# Fitting a nanobody to a bacterial DUF4160 protein

How do you grip a surface where greasy side chains sit among charges of both signs? That is the problem posed by our target, a bacterial DUF4160 domain-containing protein. Its strands display phenylalanine and isoleucine alongside arginine and lysine, with acidic loops nearby.

Here is the target: MSPTVFRDGEFRFFFFSREESRPHIHVSHPDGEAKFWLSPTVELARNIGLSSQRIKEAERLVETRQQEIIDAWNNHFCG

And here is the starting nanobody: QVQLVESGGGLVQAGGSLRLSCTASGRTVDNFDFAWFRQAPGKEREFLATVDWSRGSTYYMDSVKGRFTISRDKGKNTVYLQMDSLKPEDTAVYYCTAVEDGKPYEEYWGQGTQVTVSS

Co-folded model of the target and the binder:
């Protein structure tokens, strides 16, 4: 089970267990699921089902909270 | 090119179970995420669950958590959706989907399989 990092509207942002060493975050929505790299910049890695509009919305939220998410990543995996 | 073929749909009574299969072919899918979606008549398409092919990590939407299980069998190049405690509102066409890491705009979709849950 992967813990939620935060929610915004119908988006849920979360980490998977045993993830790649490169910092990333997943987002779910009723329309689909996507993965973003967090470092060195926020970049879409995968998308299933989300429209371009949903991707832009999710990307903006990740960018706005980028440092918060990186801190959560380090706390989760480094401890 | 990846081809996805779903199977296992059909008619089942409420409370019953079905297992859907999605067999991938055409190329190696090592870097792929797979997902199940459904679409009921007159409703928007709904994301249900996803599995990372290489690691087997899973995620479920709350609407199906506890009743549906996504899994994969690397030996058969197949992703499954086990559906238990089925309800009439689960009636829909179910779609298997896949996307490769690094190619976020190249989604692959199966043709869908019908699941009908009667009262």
């Amino acid at each position: 089970m992967s813990p939620t990092v935060f929610r915004d509207g119908e988006f849920r942002f979360f980490f998977f267990s045993r993830e790649e060493s490169r910092p990333h975050i997943h987002v779910s929505h009723p329309d689909g699921e996507a993965k973003f790299w967090l470092s060195p910049t926020v970049e879409l890695a995968r998308n299933i089902g989300l429209s371009s509009q949903r991707i832009k919305e999710a990307e903006r939220l990740v960018e706005t909270r980028q440092q918060e998410i990186i801190d959560a990543w380090n706390n989760h995996f480094c401890g | 090119q990846v081809q996805l073929v779903e199977s296992g749909g059909g008619l089942v009574q409420a409370g019953g179970s079905l297992r859907l299969s999605c067999t991938a072919s055409g190329r190696t899918v090592d870097n792929f995420d797979f997902a199940w979606f459904r679409q009921a008549p007159g409703k928007e398409r709904e994301f249900l669950a996803t599995v990372d092919w290489s690691r087997g990590s899973t995620y479920y939407m709350d609407s199906v958590k506890g009743r549906f299980t996504i899994s994969r069998d690397k030996g058969k190049n197949t992703v499954y959706l086990q559906m238990d405690s089925l309800k009439p509102e689960d009636t829909a066409v179910y779609y298997c989907t896949a996307v490769e890491d690094g190619k976020p705009y190249e989604e692959y979709w199966g043709q869908g399989t019908q699941v009908t849950v009667s009262s």

Numbering is sequential along each chain, with no antibody scheme. Every structure and binding change here is computed, and none is measured. At each step we mutate the working design, the best binder so far, and compare the two.

## 1. G102M

We begin in the binder's CDR3, where G102 makes a backbone-to-backbone hydrogen bond with target A45. G102M presumably makes the nanobody an inferior binder. The variant has no reliable modelled pose, but this close approach may need glycine's small size or flexibility.

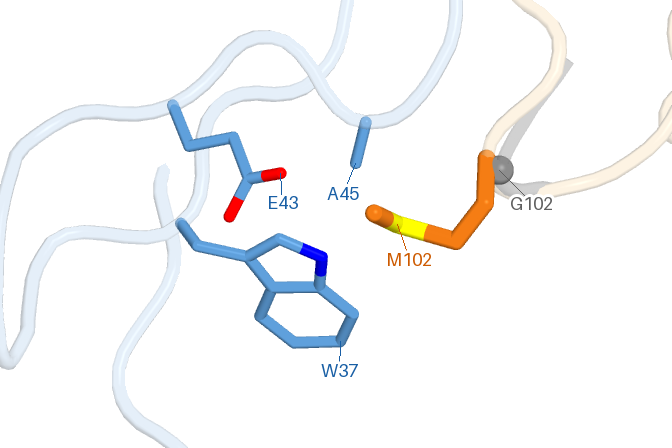
G102M near target W37, E43 and A45, with the old side chain gray, the new one orange and target residues blue. Throughout, dashed lines are the polar contacts of just the one model drawn; the text goes by what most predictions agree on, which may be fewer bonds.

## 2. F34M/G102L

Now leucine replaces that glycine, and methionine replaces CDR1's F34, which grazes target I48. The variant loses predicted affinity, and its placement is uncertain. Bulk at 102 is again a suspect, though F34M may contribute.

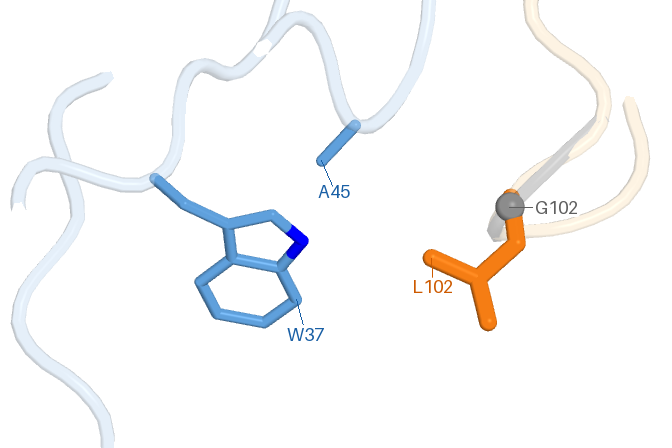
G102L beside target W37 and A45.

## 3. V99P

V99, in CDR3, rests against target R46 and I48. Here's what V99P does: it leaves predicted affinity about unchanged. Proline touches the same residues, so one compact nonpolar group can apparently stand in for another. We keep valine.

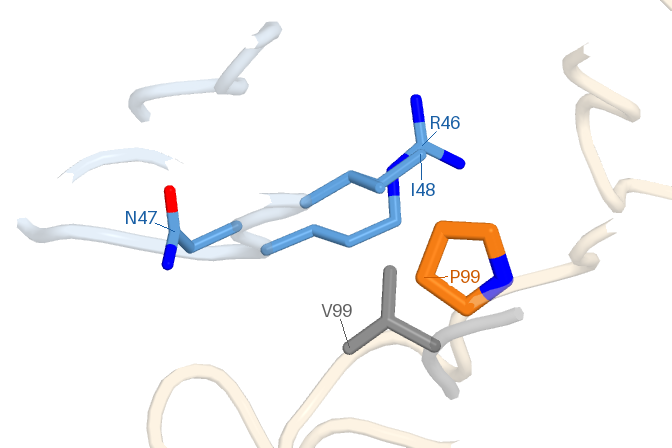
V99P with target R46, N47 and I48.

## 4. G102L/E107K

G102L returns with a charge reversal at CDR3's E107, which touches target I48 and hydrogen-bonds to N47 and the G49 backbone. Predicted binding trails the working design's. No dependable pose emerges, and losing the glycine could be explanation enough.

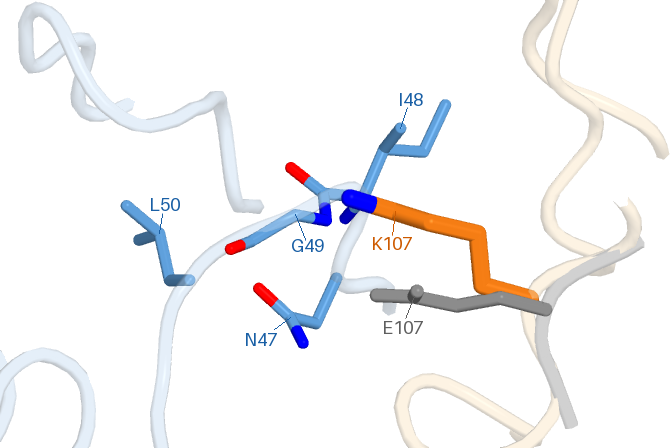
E107K, laid onto the earlier design's pose, near target N47, I48, G49 and L50.

## 5. D33A

In CDR1, D33 lies against target R46 and forms a salt bridge with it. With D33A, the predicted interaction is reinforced. Alanine keeps the contact without the charge pair; perhaps the bridge never repaid the cost of stripping water from the carboxylate. D33A joins the working design.

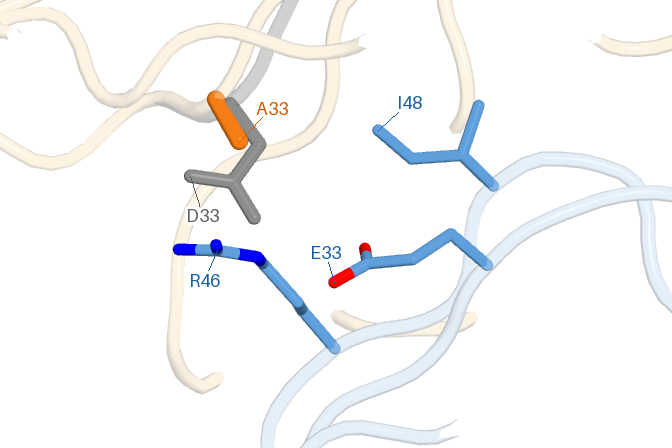
D33A with target E33, R46 and I48.

## 6. Y59S

CDR2's Y59 hydrogen-bonds to target R12 and S28 and leans on F14 and F16. Y59S versus the working design: weaker, by prediction. Serine still meets both phenylalanines and finds a hydrogen bond to target E33, but loses R12 and S28. Tyrosine's reach and broad ring probably matter.

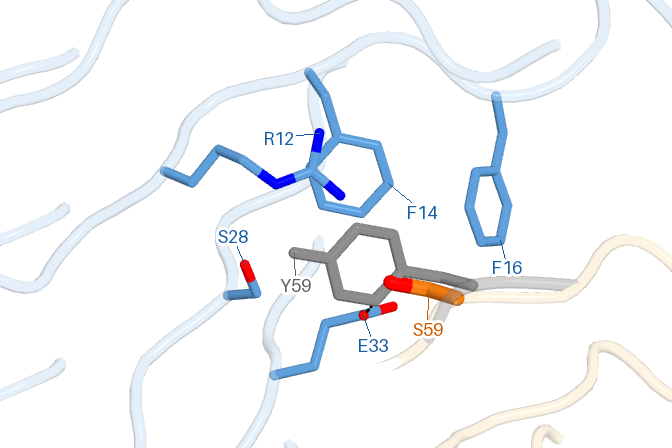
Y59S among target R12, F14, F16, S28 and E33.

## 7. T97F/D101W

Both mutations put aromatics into CDR3. T97 brushes target I48, while D101, though near target E20, now forms salt bridges with K35 and R46. The pair presumably leaves the binder far inferior, and it cannot be placed with confidence. Lost charge pairing or crowding by either ring could be responsible.

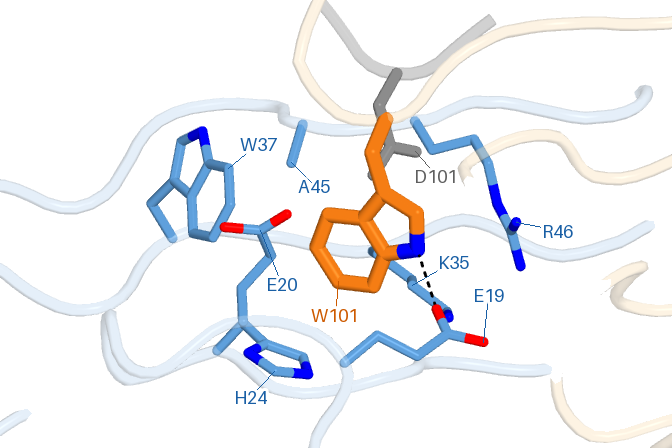
D101W amid target E19, E20, K35, W37 and R46.

## 8. D52N/E107D

CDR2's D52 pairs with target R46 and sits near the like-charged E19; binder E107 touches target I48 and bonds to the G49 backbone. This variant loses a great deal of predicted affinity and has no trustworthy pose. Chemically these are modest changes, one removing a charge and one shortening a side chain, and we cannot apportion the blame.

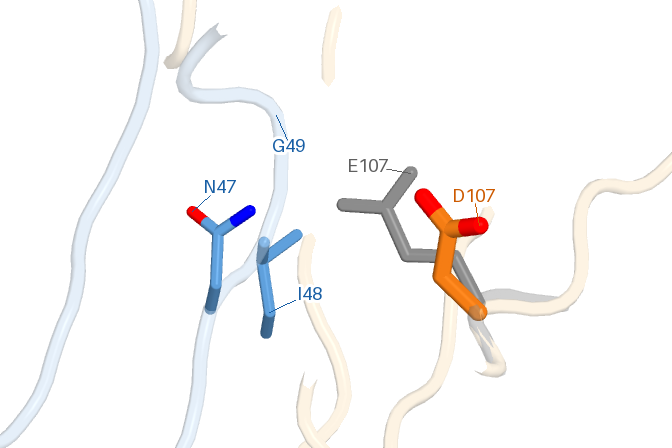
E107D beside target N47, I48 and G49.

## 9. V99A/K103Y

Back in CDR3, V99 contacts target R46 and I48, and K103 skims A45. Here's what V99A/K103Y does: it raises predicted affinity sharply. Both new residues keep the old contacts, with tyrosine still only skimming.

The changes lie elsewhere. Binder R55 gains a hydrogen bond to target S17, and binder D101 settles against target K35. Binder D52 leaves target E19 and R46, and binder E107 leaves target I48. The nanobody may be seating itself differently, though neither mutation can take sole credit. We carry both forward.

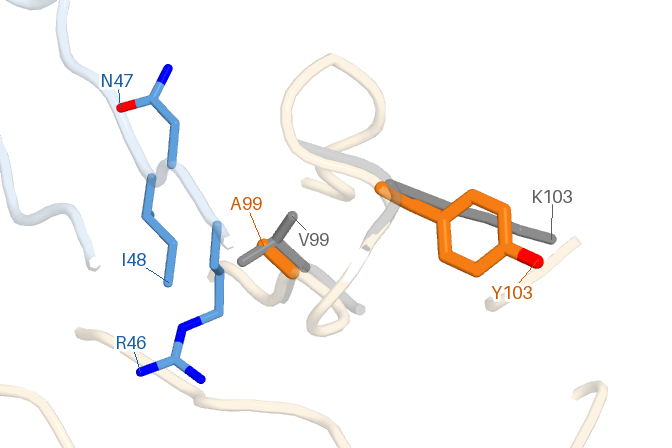
V99A/K103Y with target R46, N47 and I48.

## 10. A33P/R55E

Binder A33 touches target R46. CDR2's R55 lies along target E19 and E20, with a salt bridge to E19 and that bond to S17. Predicted binding by A33P/R55E falls behind the working design's.

Proline retains R46, and glutamate hydrogen-bonds to the E19 backbone, but the salt bridge and S17 bond disappear. Binder A35 and A99 also lose target I48 and R46, respectively. An acid facing an acidic loop is a plausible culprit, although proline may share the blame.

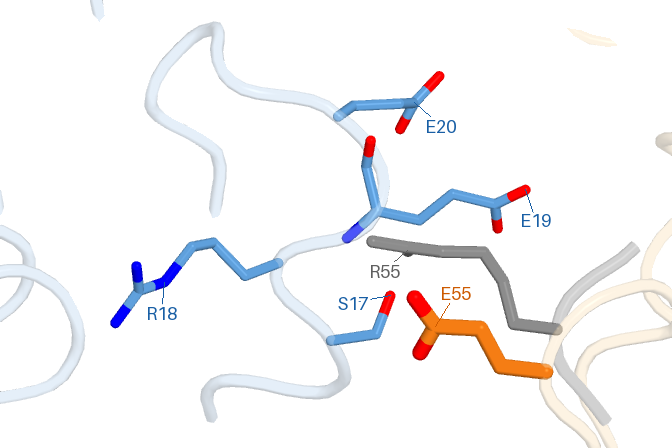
R55E against target S17, R18, E19 and E20.

## 11. D52L/A99S

Binder D52 now only grazes target F16, while binder A99 sits against target R46 and I48. With D52L/A99S, the predicted interaction is severely undermined, leaving no convincing pose. A hydroxyl may be unwelcome beside I48, or leucine may crowd CDR2.

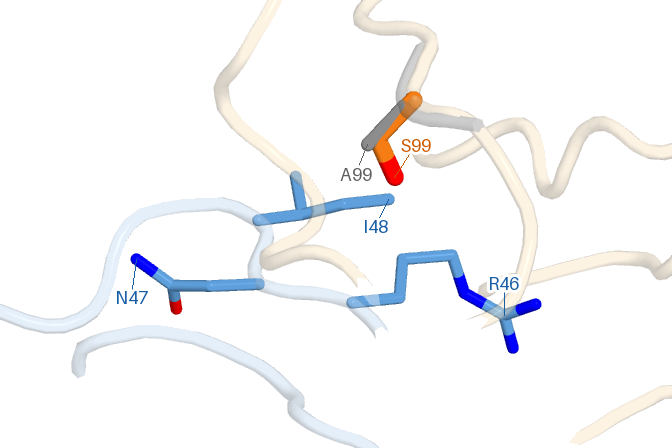
A99S, laid onto the earlier design's pose, near target R46, N47 and I48.

## 12. A99I

Next, that same alanine against target R46 and I48 becomes isoleucine, on its own. A99I versus the working design: far weaker, by prediction. The pose is uncertain, but limited space is a reasonable inference. Valine and proline fitted in the starting design, and isoleucine is larger than either.

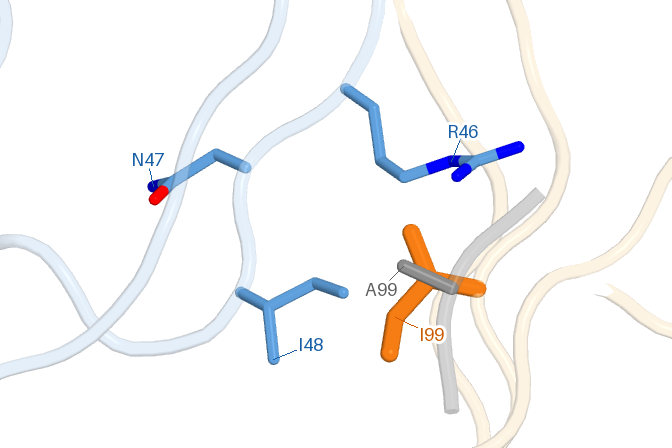
A99I with target R46, N47 and I48.

## 13. A98P/A99S

Serine again replaces A99, and proline replaces its CDR3 neighbour A98, which lightly touches target I48. Together they presumably make a far poorer binder, with no settled pose. Serine has now featured in both steep losses from pairs at this position, but never alone, and proline could distort the loop's base.

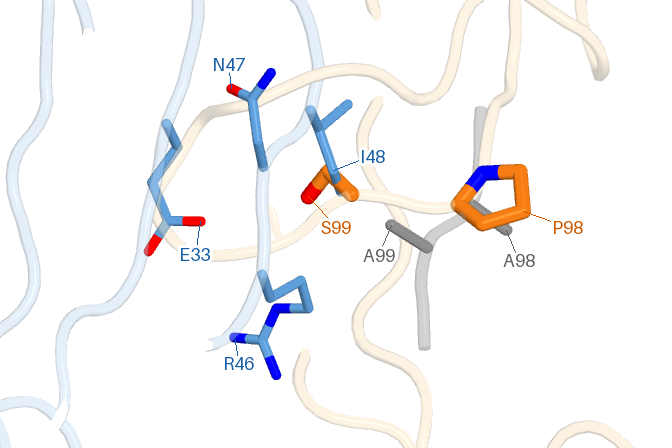
A98P/A99S, laid onto the earlier design's pose, near target E33, R46, N47 and I48.

## 14. E107S

Binder E107's remaining contact is its hydrogen bond to the target's G49 backbone. The E107S variant roughly keeps its predicted affinity. Serine merely brushes target N47, and binder R55 loses target S17, so neither hydrogen bond looks essential. The working design retains glutamate.

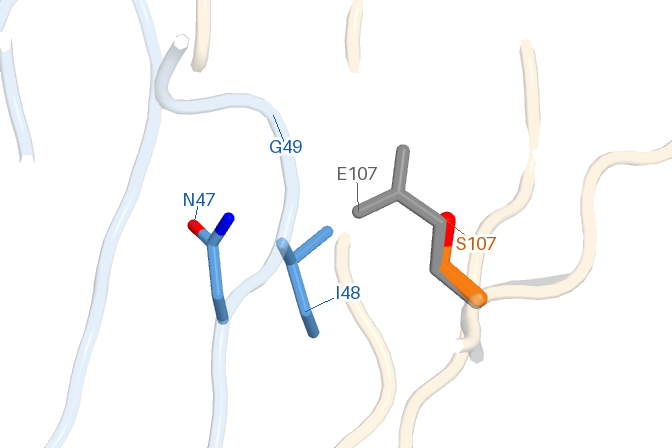
E107S beside target N47, I48 and G49.

## 15. S57W/Y105L

CDR2's S57 rests on target F16, and CDR3's Y105 just reaches target L44. Here's what this pair does: it lowers predicted affinity. Tryptophan spreads across target F16 through E19, while leucine finds no stable partner. Binder T50 loses target E33, and R55 loses its bond to target S17. The big ring may displace CDR2, though Y105L could also cost something.

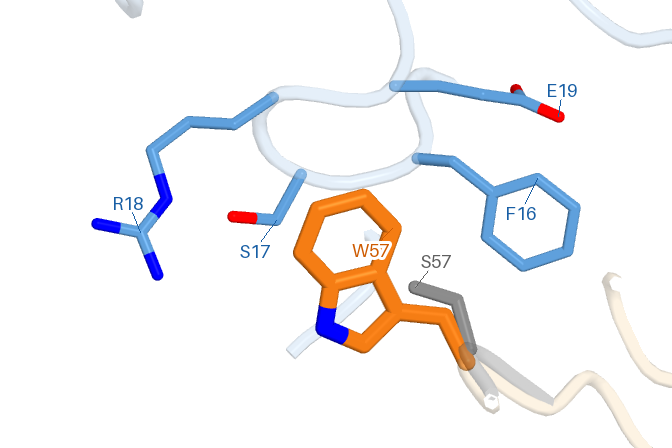
S57W along target F16, S17, R18 and E19.

## 16. S57R

Now the serine on target F16 alone becomes arginine. Predicted binding trails the working design's. Arginine keeps F16, but binder T50 and R55 lose the same contacts as before, and binder D52 moves up to target F16 and the like-charged E19. This suggests that bulk at 57 disturbs its neighbours.

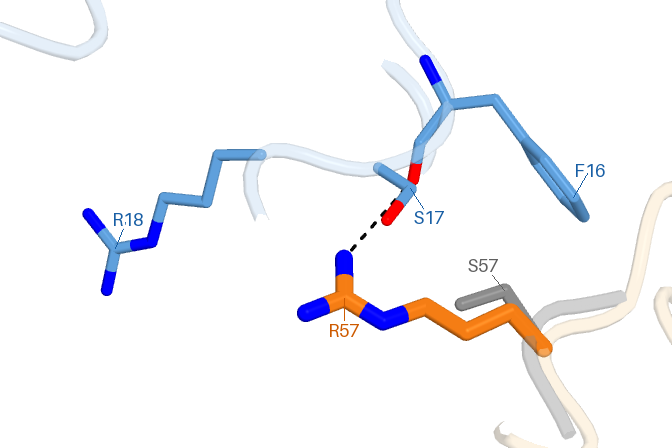
S57R with target F16, S17 and R18.

## 17. S54R/S57R

Here S57R, at target F16, is paired with an arginine replacing CDR2's S54, which has no steady target partner. With both, the predicted interaction is undermined. R54 finds no partner either. R57 touches F16 and hydrogen-bonds to target S17, yet the same T50 and R55 contacts vanish. Extra positive charge near the acidic loop apparently cannot make up for bulk.

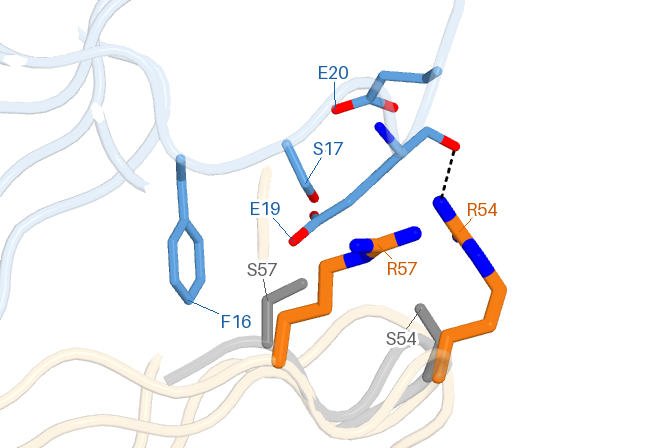
S54R/S57R near target F16, S17, E19 and E20.

## What this target wants

The best design carries D33A/V99A/K103Y. It is predicted to bind far better than the start, with moderate confidence in the modelled interface.

Its sequence is: QVQLVESGGGLVQAGGSLRLSCTASGRTVDNFAFAWFRQAPGKEREFLATVDWSRGSTYYMDSVKGRFTISRDKGKNTVYLQMDSLKPEDTAVYYCTAAEDGYPYEEYWGQGTQVTVSS

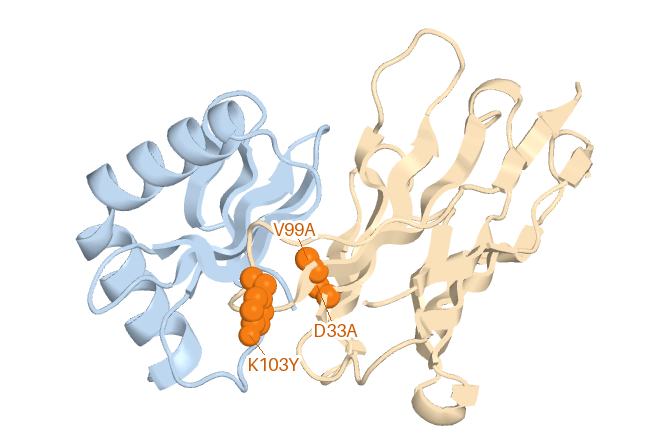
The final complex, with the target pale blue, the binder pale orange and side chains that differ from the start as orange spheres.

The predictions favor compact binder residues along the target's A45–I48 strand: alanine at 33 and 99 against R46, and glycine at 102 for the backbone bond to A45. Alanine 99 is supported only together with tyrosine 103. Binder framework residues F37 and F47, never mutated here, cover target I48 and the P30–E33 stretch, respectively.

In CDR2, they favor tyrosine at 59, spanning target R12, F14, F16 and S28, and a small serine at 57. The charge pairs worth keeping appear to be binder R55 with target E19 and binder D101 with target K35 and R46, though neither was tested alone. Position 107 tolerates serine.

Avoid bulk at binder positions 57, 99 and 102, and be wary of serine at 99 or an acid at 55. In these models, close fit seems to count for more than added side-chain surface.